The target was the SHOCT domain-containing protein of Bacillus weihaiensis.

Target sequence: MAERAYKEFLFKKSSKTTVYLYQSTIEIIHHGLVTKFDQTRIIPYKHIEEIQMKKPGVTSKGVLVIRTQNQEDLKKNTIVFSKNERELAIELKEVIEGKIVDVKELRANFAVDNFEKLKKLKELHDLDILTEDEYLDQKERILEGS

Starting antibody Fv, numbered sequentially along each chain (H: heavy, L: light; target residues carry no prefix): VH: QVQLVQSGAEVKKPGSSVKVSCKASGGTFSVHSISWVRQAPGQGLEWMGWINIFSGKTNYAQKFQGRVIITADESSNTAYMELNSLKSEDTAVYYCAKWSMITIVGDGGDETYLESIWGQGTMVTVSS VL: DIVLTQTPLSLPVSLGDQASISCRSSQSLLDSDGDNYLHWYLQKPGQSPKLLIYKASNRASGVPDRFSGSGSGTDFTLKISRVEAEDLGVYFCSQMVQFPIQTFGAGTKLELK

The predicted pose of the binder on its target:
């Protein structure tokens, strides 16, 4: 699955974190001060429940939290940013939120479309327009091919 | 998928120097650190050194201390290894390599694995 | 400083055999995080090394389940349950407990009888 990133966000001031946005996933690279290996975290948009942001204060850093369905380690899904990086963090949050909405809409439209197809297929079978074999064959195609 | 692409083969005379490049390309545009490992013909692997591309910090194997210089250009995602005062026993394939711990977030739990990426190797031949 | 001793250095096999390769370390490879930083690679002729097993027992992506790693501390083993032609080559263990410093075993050549 070879994708090209279409956006890059680089946070240098408070944390050394790079975020790449792909069509279906987010890639977060925590560069850190000292690690044994590069740490890369890949988060599919479909697993993101919400994005939470705490804006930086006078003495506090900003925090952007990517909350996922499993919620096992929110700290690793967290981007710390400085006051100077506030606009970058806002842009990142807005782009991810747009992708989440798009994914949710696509899943909802797919489910509705299949439901209408199955409903119509059942009507044809109930009216004896389709044989039992034809009905079962078409039903399987709808459930498989979509 | 990140690829590490190295500069081409070189033939050098004893006493000269060689500088091998290693450019990261492909899926990611950022590489945190690069190691250099060499392999003499028919022999095993020998770690030479390492650089953190963001900080510029290096670590060299004692055997090469004073002869090896590892540098990087963050803007081009390229690391360089320069080996000075070449001897015939420096004839080897020189590799750059990186390791990344990959975590894929899932709905039933995260999947974590180590990824090892090596360049194609650069043959350096030192002969009279 | 850390020395890795592989045995055997040459391992002649027939296809379908079980194969077992040992790597012994002069110092413990168990890190404070609870993981053993011992890795196994296969290098086929004319190719770069390919990661097989990381942290003693974890298979790398795309590595068949006939490869398994075990061991802790100073004694580690790589096993191949049924050797296939594509498995022939030189196997290296390496340690990264002192990352970025690495050391490698001398290699074990897996070859046909």

All structures and outcomes here were predicted by a model rather than measured in an experiment.

## Variant 1: H:28, H:100, H:105

With glycine in place of H:Thr28, arginine in place of H:Ser100 and phenylalanine in place of H:Val105, the modelled interaction was essentially unchanged. In CDR-H3, H:Arg100 formed a salt bridge with Glu27. H:Phe105 kept the backbone pairing with Ile42 but traded packing against Ile43 for His47 and Asn70, while H:Asp107 lost its hold on His47. Gains and losses may have cancelled, and the starting design remained the parent sequence.

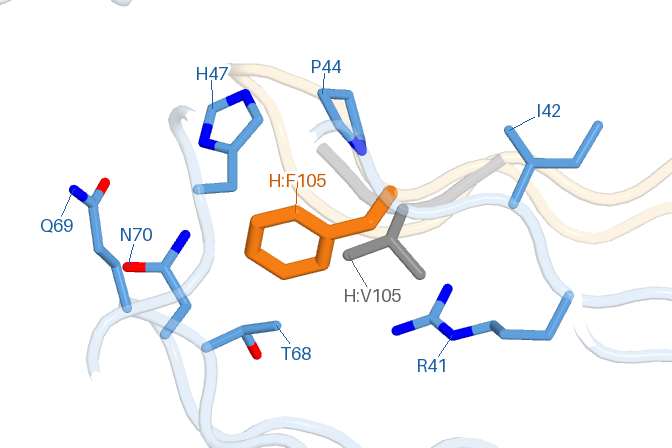
Phenylalanine (orange) in place of H:Val105 (gray), with target residues in blue, including Arg41, His47, Thr68 and Asn70. In every panel, a dashed line is a polar contact in that particular model; a bond that most other predictions lack is treated as absent in the text.

## Variant 2: H:32, H:100, H:109

Glutamine in place of H:His32, asparagine in place of H:Ser100 and arginine in place of H:Gly109 made the modelled interaction stronger. In CDR-H1, H:Gln32 preserved the packing against His31 and Asp38, reached Ile29, and hydrogen-bonded to Asp38 through its backbone. Where serine had only grazed Asp38, H:Asn100 lay against it and hydrogen-bonded to Thr40. H:Arg109 found no lasting partner.

Amides can both donate and accept hydrogen bonds, which plausibly suited this polar strand, although no substitution was tested alone. All three entered the parent sequence.

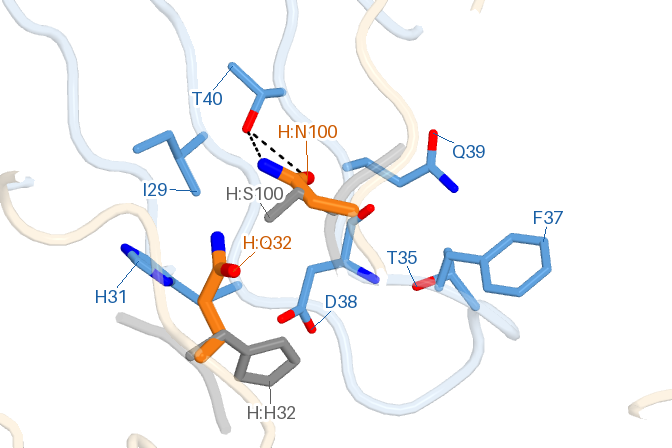
Glutamine in place of H:His32 and asparagine in place of H:Ser100, with Ile29, His31, Asp38 and Thr40.

## Variant 3: H:29, H:52, H:101

Tyrosine in place of H:Phe29, phenylalanine in place of H:Asn52 and glutamine in place of H:Met101 left the modelled interaction about the same. H:Phe52, in CDR-H2, settled against Gly32, Leu33 and Val34, where asparagine had made no steady contact. H:Gln101 stayed against Phe37 and added a hydrogen bond to Gln39. H:Tyr29, however, lost a backbone hydrogen bond to Tyr20, perhaps offsetting these gains. None was retained.

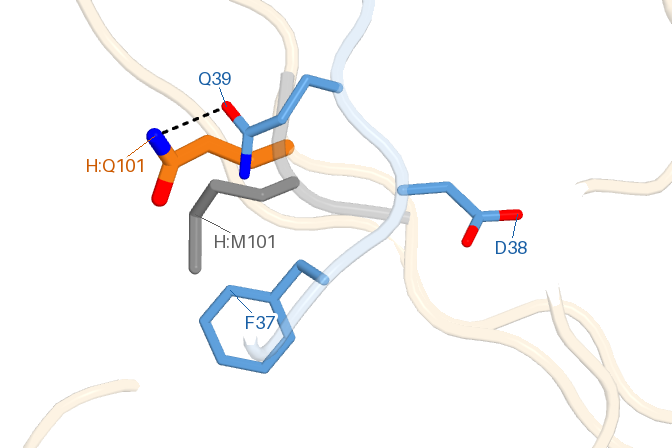
Glutamine in place of H:Met101, beside Phe37, Asp38 and Gln39.

## Variant 4: H:106, H:107

When arginine was put in place of H:Gly106 and serine in place of H:Asp107, the modelled interaction weakened. Aspartate had rested against His47, which serine only brushed, and arginine gained no firm contact. Glycine permits backbone angles that other residues resist, so replacing it may have strained CDR-H3. The parent sequence was kept.

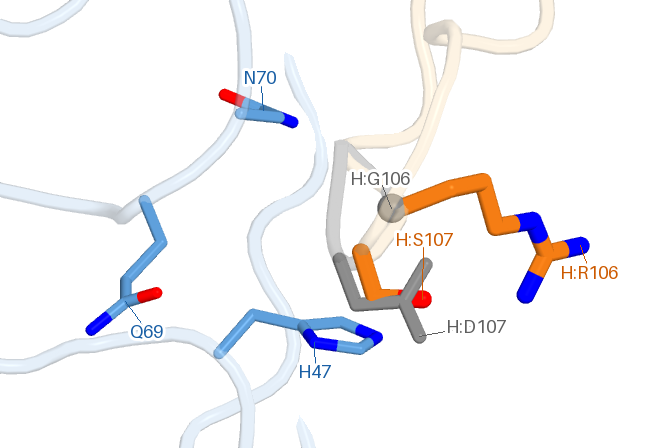
Arginine in place of H:Gly106 and serine in place of H:Asp107, near His47, Gln69 and Asn70.

## Variant 5: H:54, H:99, H:101

Tyrosine in place of H:Phe54, arginine in place of H:Trp99 and asparagine in place of H:Met101 gave a weaker modelled interaction. H:Tyr54 still met His31 but no longer Lys16, and H:Arg99 lacked the backbone hydrogen bond that tryptophan had made with Asp38. Both new CDR-H3 residues touched Phe37, but polar side chains probably made poorer neighbours for its ring. The variant was dropped.

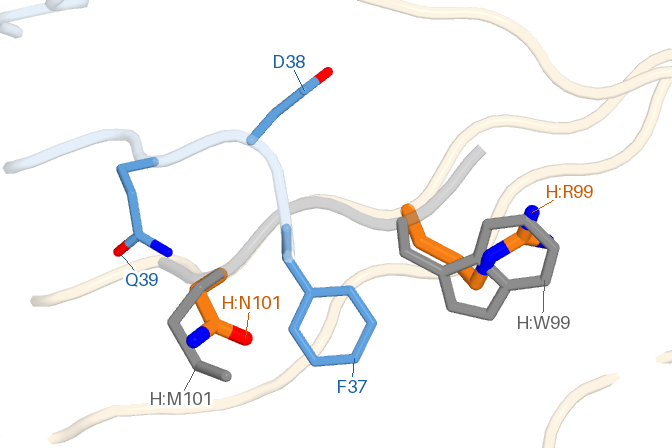
Arginine in place of H:Trp99 and asparagine in place of H:Met101, with Phe37, Asp38 and Gln39.

## Variant 6: H:106, L:31

This variant carried glutamine in place of H:Gly106 and isoleucine in place of L:Asp31, and its modelled interaction was weaker. In CDR-L1, aspartate had formed a salt bridge with Lys36; uncharged isoleucine could not, and made no stable contact. H:Gln106, like glycine, scarcely reached His47. The missing charge pair was a likely cost, though its share was not isolated. Neither substitution was kept.

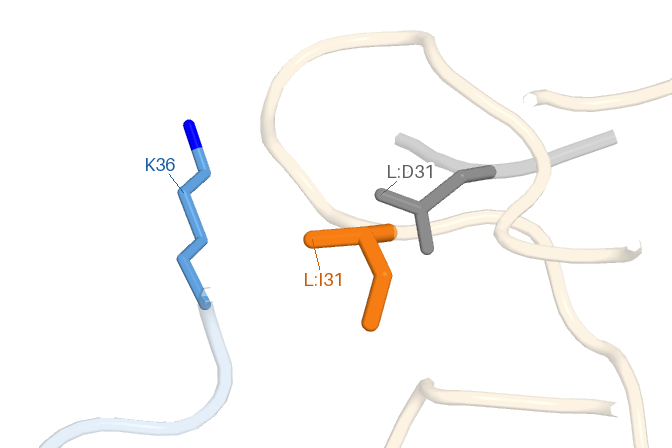
Isoleucine in place of L:Asp31, beside Lys36.

## Variant 7: H:101, H:114, L:39

The substitutions were tyrosine in place of H:Met101, isoleucine in place of H:Leu114 and tyrosine in place of L:His39. Together they weakened the modelled interaction. Methionine and leucine had both pressed against Phe37, and neither replacement did, while L:Tyr39 remained at its fringe. H:Asn100 also lost its contacts with Asp38 and Thr40. Covering Phe37 apparently required the right shape as well as nonpolar character, and the parent sequence stood.

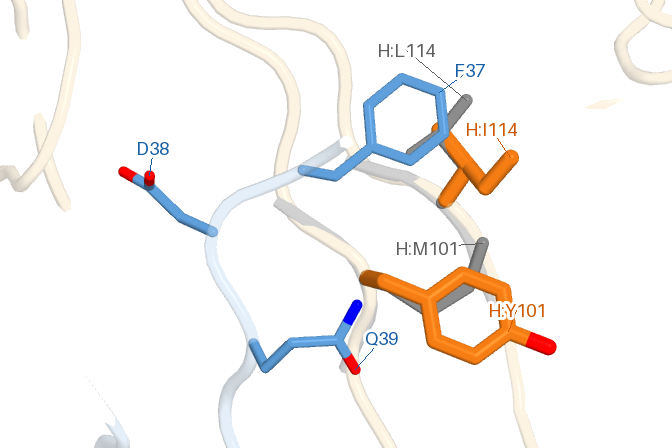
Tyrosine in place of H:Met101 and isoleucine in place of H:Leu114, with Phe37, Asp38 and Gln39.

## Variant 8: H:52, H:103

With arginine in place of H:Asn52 and asparagine in place of H:Thr103, the modelled interaction grew stronger. H:Arg52 spanned a gap that asparagine had not, hydrogen-bonding to the backbone of His31 and Leu33. Its guanidinium group offers several donors, a good match for a loop's carbonyls. H:Asn103 preserved the backbone pairing with Thr40 and Ile42, and also packed against and hydrogen-bonded to Arg41. Either could have contributed, and both joined the parent sequence.

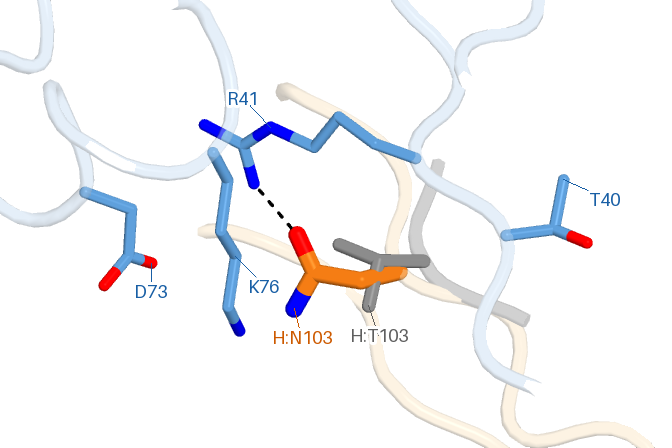
Asparagine in place of H:Thr103, with Thr40, Arg41, Asp73 and Lys76.

## Variant 9: H:32, H:110

Tryptophan in place of H:Gln32 and glutamate in place of H:Asp110 made the modelled interaction much weaker. Glutamine had touched Ile29 and hydrogen-bonded to Asp38 and the Gln39 backbone; tryptophan merely skimmed Asp38. H:Glu110 kept the salt bridge with Arg41, still near the like-charged Asp73, but lost a hydrogen bond to Asn70. H:Arg52 and H:Trp99 each lost a hydrogen bond too, suggesting that the bulky ring disturbed the surrounding fit. Both substitutions were discarded.

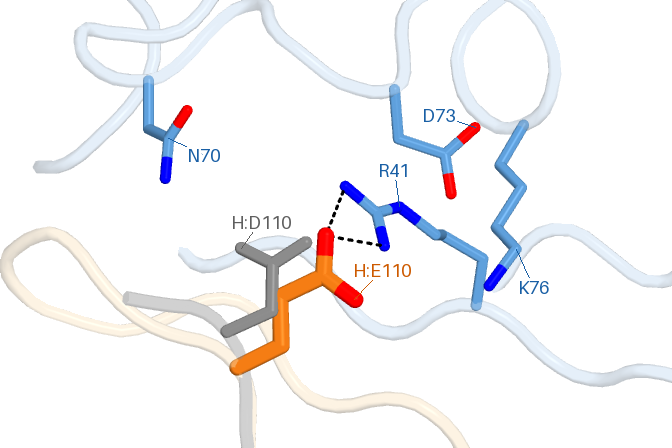
Glutamate in place of H:Asp110, among Arg41, Asn70, Asp73 and Lys76.

## Variant 10: H:54, H:101, H:105

Combining glutamine in place of H:Phe54, leucine in place of H:Met101 and isoleucine in place of H:Val105 weakened the modelled interaction. H:Gln54 lost the ring's packing against Lys16 and His31, and H:Leu101 kept its backbone bonds but left Phe37. H:Ile105 preserved valine's contacts and added His47, so the first two substitutions seemed the likelier causes. The parent sequence stayed.

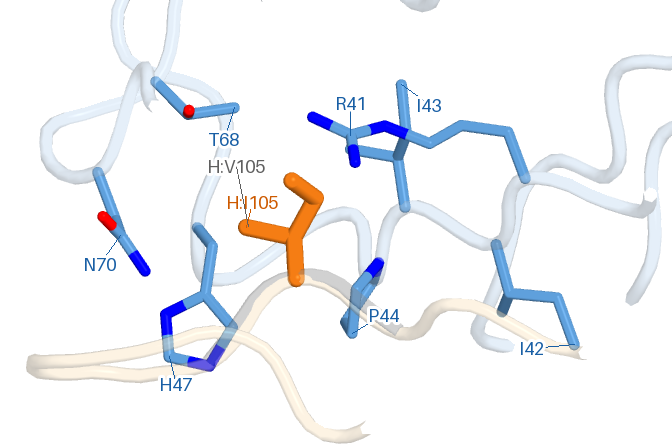
Isoleucine in place of H:Val105, with Arg41, Ile43, His47 and Thr68.

## Variant 11: H:26, H:106, H:107

Glutamate in place of H:Gly26, alanine in place of H:Gly106 and glycine in place of H:Asp107 had little effect on the modelled interaction. H:Glu26 stayed clear of the target, H:Ala106 made only glancing contacts, and H:Gly107 gave up the packing and hydrogen bond with His47. That contact therefore looked dispensable, hinting that large side chains at H:106 had been part of the trouble in variants 4 and 6. Nothing was carried forward.

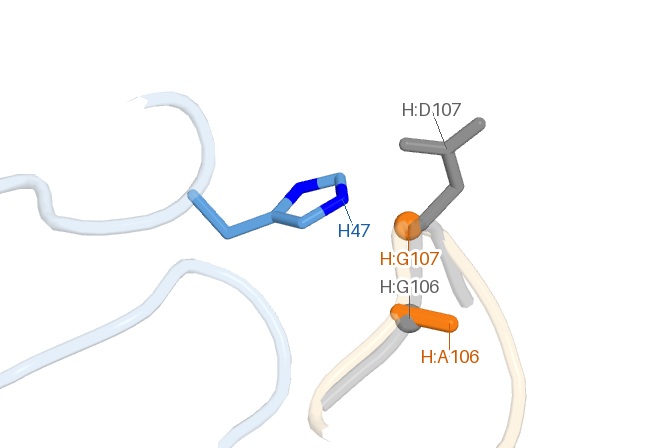
Alanine in place of H:Gly106 and glycine in place of H:Asp107, near His47.

## Variant 12: H:52, H:114

After valine went in place of H:Arg52 and alanine in place of H:Leu114, the modelled interaction was far weaker. Valine's side chain could not hydrogen-bond to the backbone of His31 and Leu33, and alanine fell short of Phe37. H:Asn103 also let go of Arg41. Losing several anchors at once probably explained the size of the decline, and the variant was set aside.

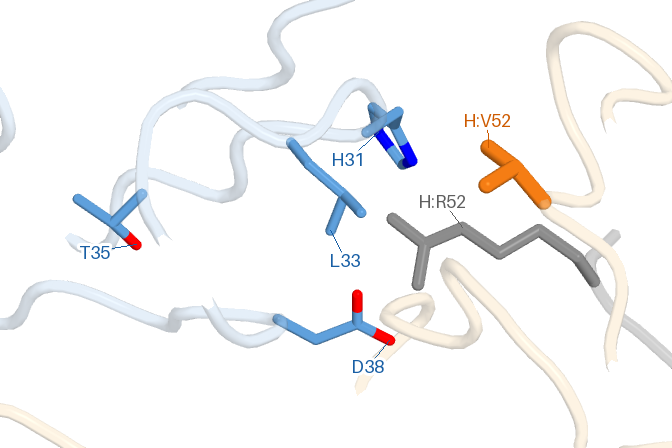
Valine in place of H:Arg52, with His31, Leu33, Thr35 and Asp38.

## Variant 13: H:32, H:100, H:104

Histidine in place of H:Gln32, serine in place of H:Asn100 and alanine in place of H:Ile104 sharply weakened the modelled interaction. The first two restored starting residues, which barely reached Asp38 and lacked the hydrogen bonds to Gln39 and Thr40. Alanine removed isoleucine's nonpolar packing against Ile42 and Pro44. The result fitted a role for the two amides but could not separate it from that of isoleucine. The parent sequence was retained.

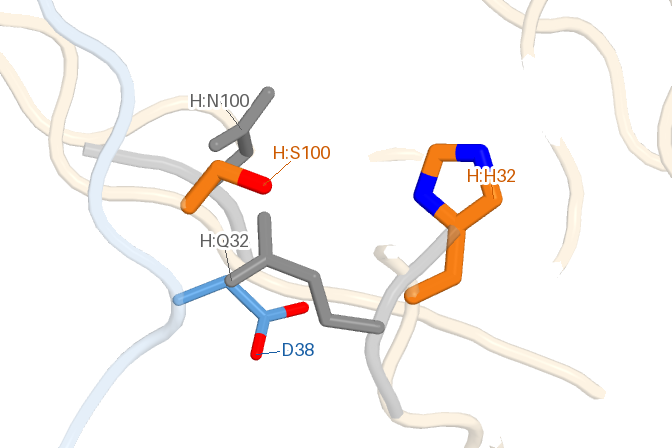
Histidine in place of H:Gln32 and serine in place of H:Asn100, near Asp38, with the parent binder laid onto the new pose.

## Variant 14: H:26, H:108

With aspartate in place of H:Gly26 and methionine in place of H:Gly108, the modelled interaction held roughly level. H:Asp26 only brushed Arg4. H:Met108 lost glycine's backbone hydrogen bond to Asn70, while neighbouring H:Arg109 gained a salt bridge with Glu72. This stretch of CDR-H3 seemed able to exchange one polar contact for another. Neither substitution was adopted.

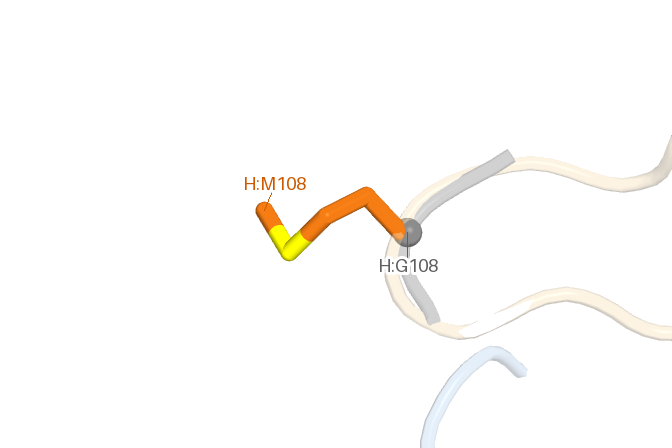
Methionine in place of H:Gly108, with no target residue close enough to be drawn.

## Variant 15: H:31, H:32, L:96

Lysine in place of H:Val31, valine in place of H:Gln32 and asparagine in place of L:Met96 produced a much weaker modelled interaction. The model could not place this variant reliably, so its contacts were unknown. In the parent sequence, H:Val31 had hardly touched Asp38, H:Gln32 had bonded to the target strand, and L:Met96 had lain against Phe37. Removing the latter two side chains was a plausible cause, and the variant was abandoned.

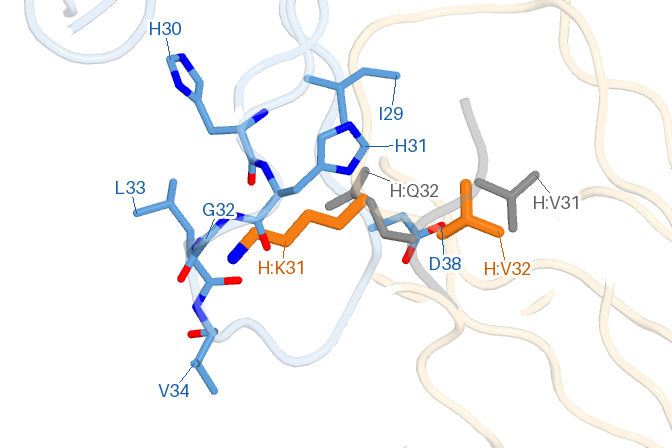
Lysine in place of H:Val31 and valine in place of H:Gln32, laid onto the parent's pose near Ile29, His31 and Asp38.

## Variant 16: H:26, H:33, H:54

Proline in place of H:Gly26, threonine in place of H:Ser33 and tyrosine in place of H:Phe54 hardly altered the modelled interaction. H:Pro26 made no steady contact, and H:Thr33, still bearing a hydroxyl, kept both hydrogen bonds to Asp38. H:Tyr54 packed against Lys16 and His31 as phenylalanine had, suggesting that tyrosine alone did not explain variant 5. The parent sequence went unchanged.

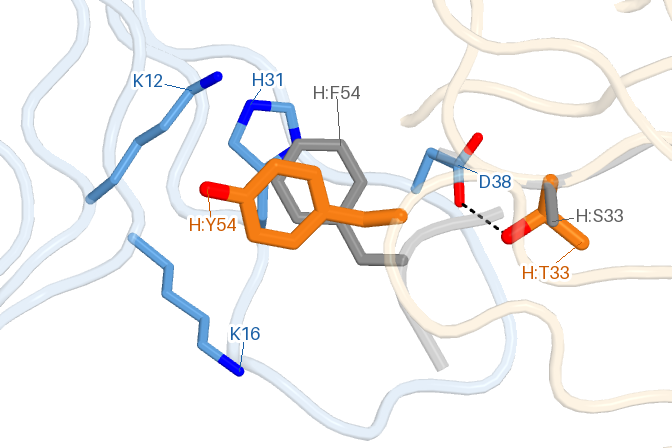
Threonine in place of H:Ser33 and tyrosine in place of H:Phe54, with Lys12, Lys16, His31 and Asp38.

## The final design and the target's preferences

Variant 8 was the best design, with a confidently predicted interface and a stronger modelled interaction than the start. It carried H:Gln32, H:Arg52, H:Asn100, H:Asn103 and H:Arg109.

Final sequence: VH: QVQLVQSGAEVKKPGSSVKVSCKASGGTFSVQSISWVRQAPGQGLEWMGWIRIFSGKTNYAQKFQGRVIITADESSNTAYMELNSLKSEDTAVYYCAKWNMINIVGDGRDETYLESIWGQGTMVTVSS VL: DIVLTQTPLSLPVSLGDQASISCRSSQSLLDSDGDNYLHWYLQKPGQSPKLLIYKASNRASGVPDRFSGSGSGTDFTLKISRVEAEDLGVYFCSQMVQFPIQTFGAGTKLELK

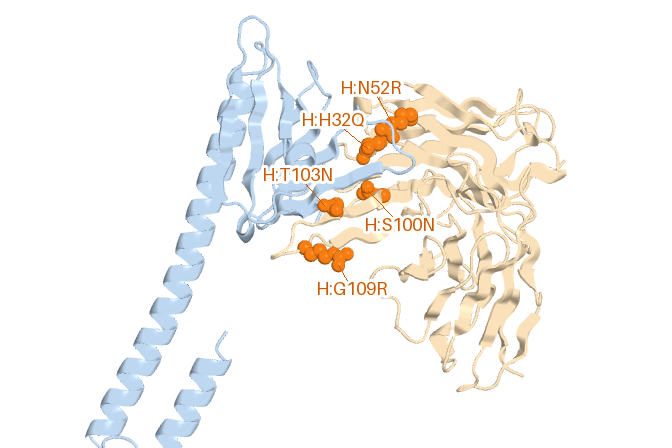
The final complex, with the target pale blue, the binder pale orange and side chains that differ from the start as orange spheres.

The predictions favored a CDR-H3 whose backbone paired with the target strand at Asp38, Thr40 and Ile42. Along that strand they favored amides at H:32, H:100 and H:103, a small hydroxyl at H:33, and nonpolar side chains at H:104 and H:105. Phe37 was best surrounded by H:Trp99, H:Met101, H:Leu114, L:Tyr37, L:Met96 and L:Phe99. Arginine at H:52 and an aromatic ring at H:54 suited the loop around His31, while L:Asp31 and H:Asp110 paired with Lys36 and Arg41. H:26, H:107 and H:108 appeared more tolerant.

Because substitutions always came in groups, these preferences remained inferences. The predictions argued against replacing H:Gln32, uncovering Phe37, shortening H:Arg52 or H:Ile104 to a small nonpolar residue, removing the charge opposite Lys36, and placing a large side chain at H:106.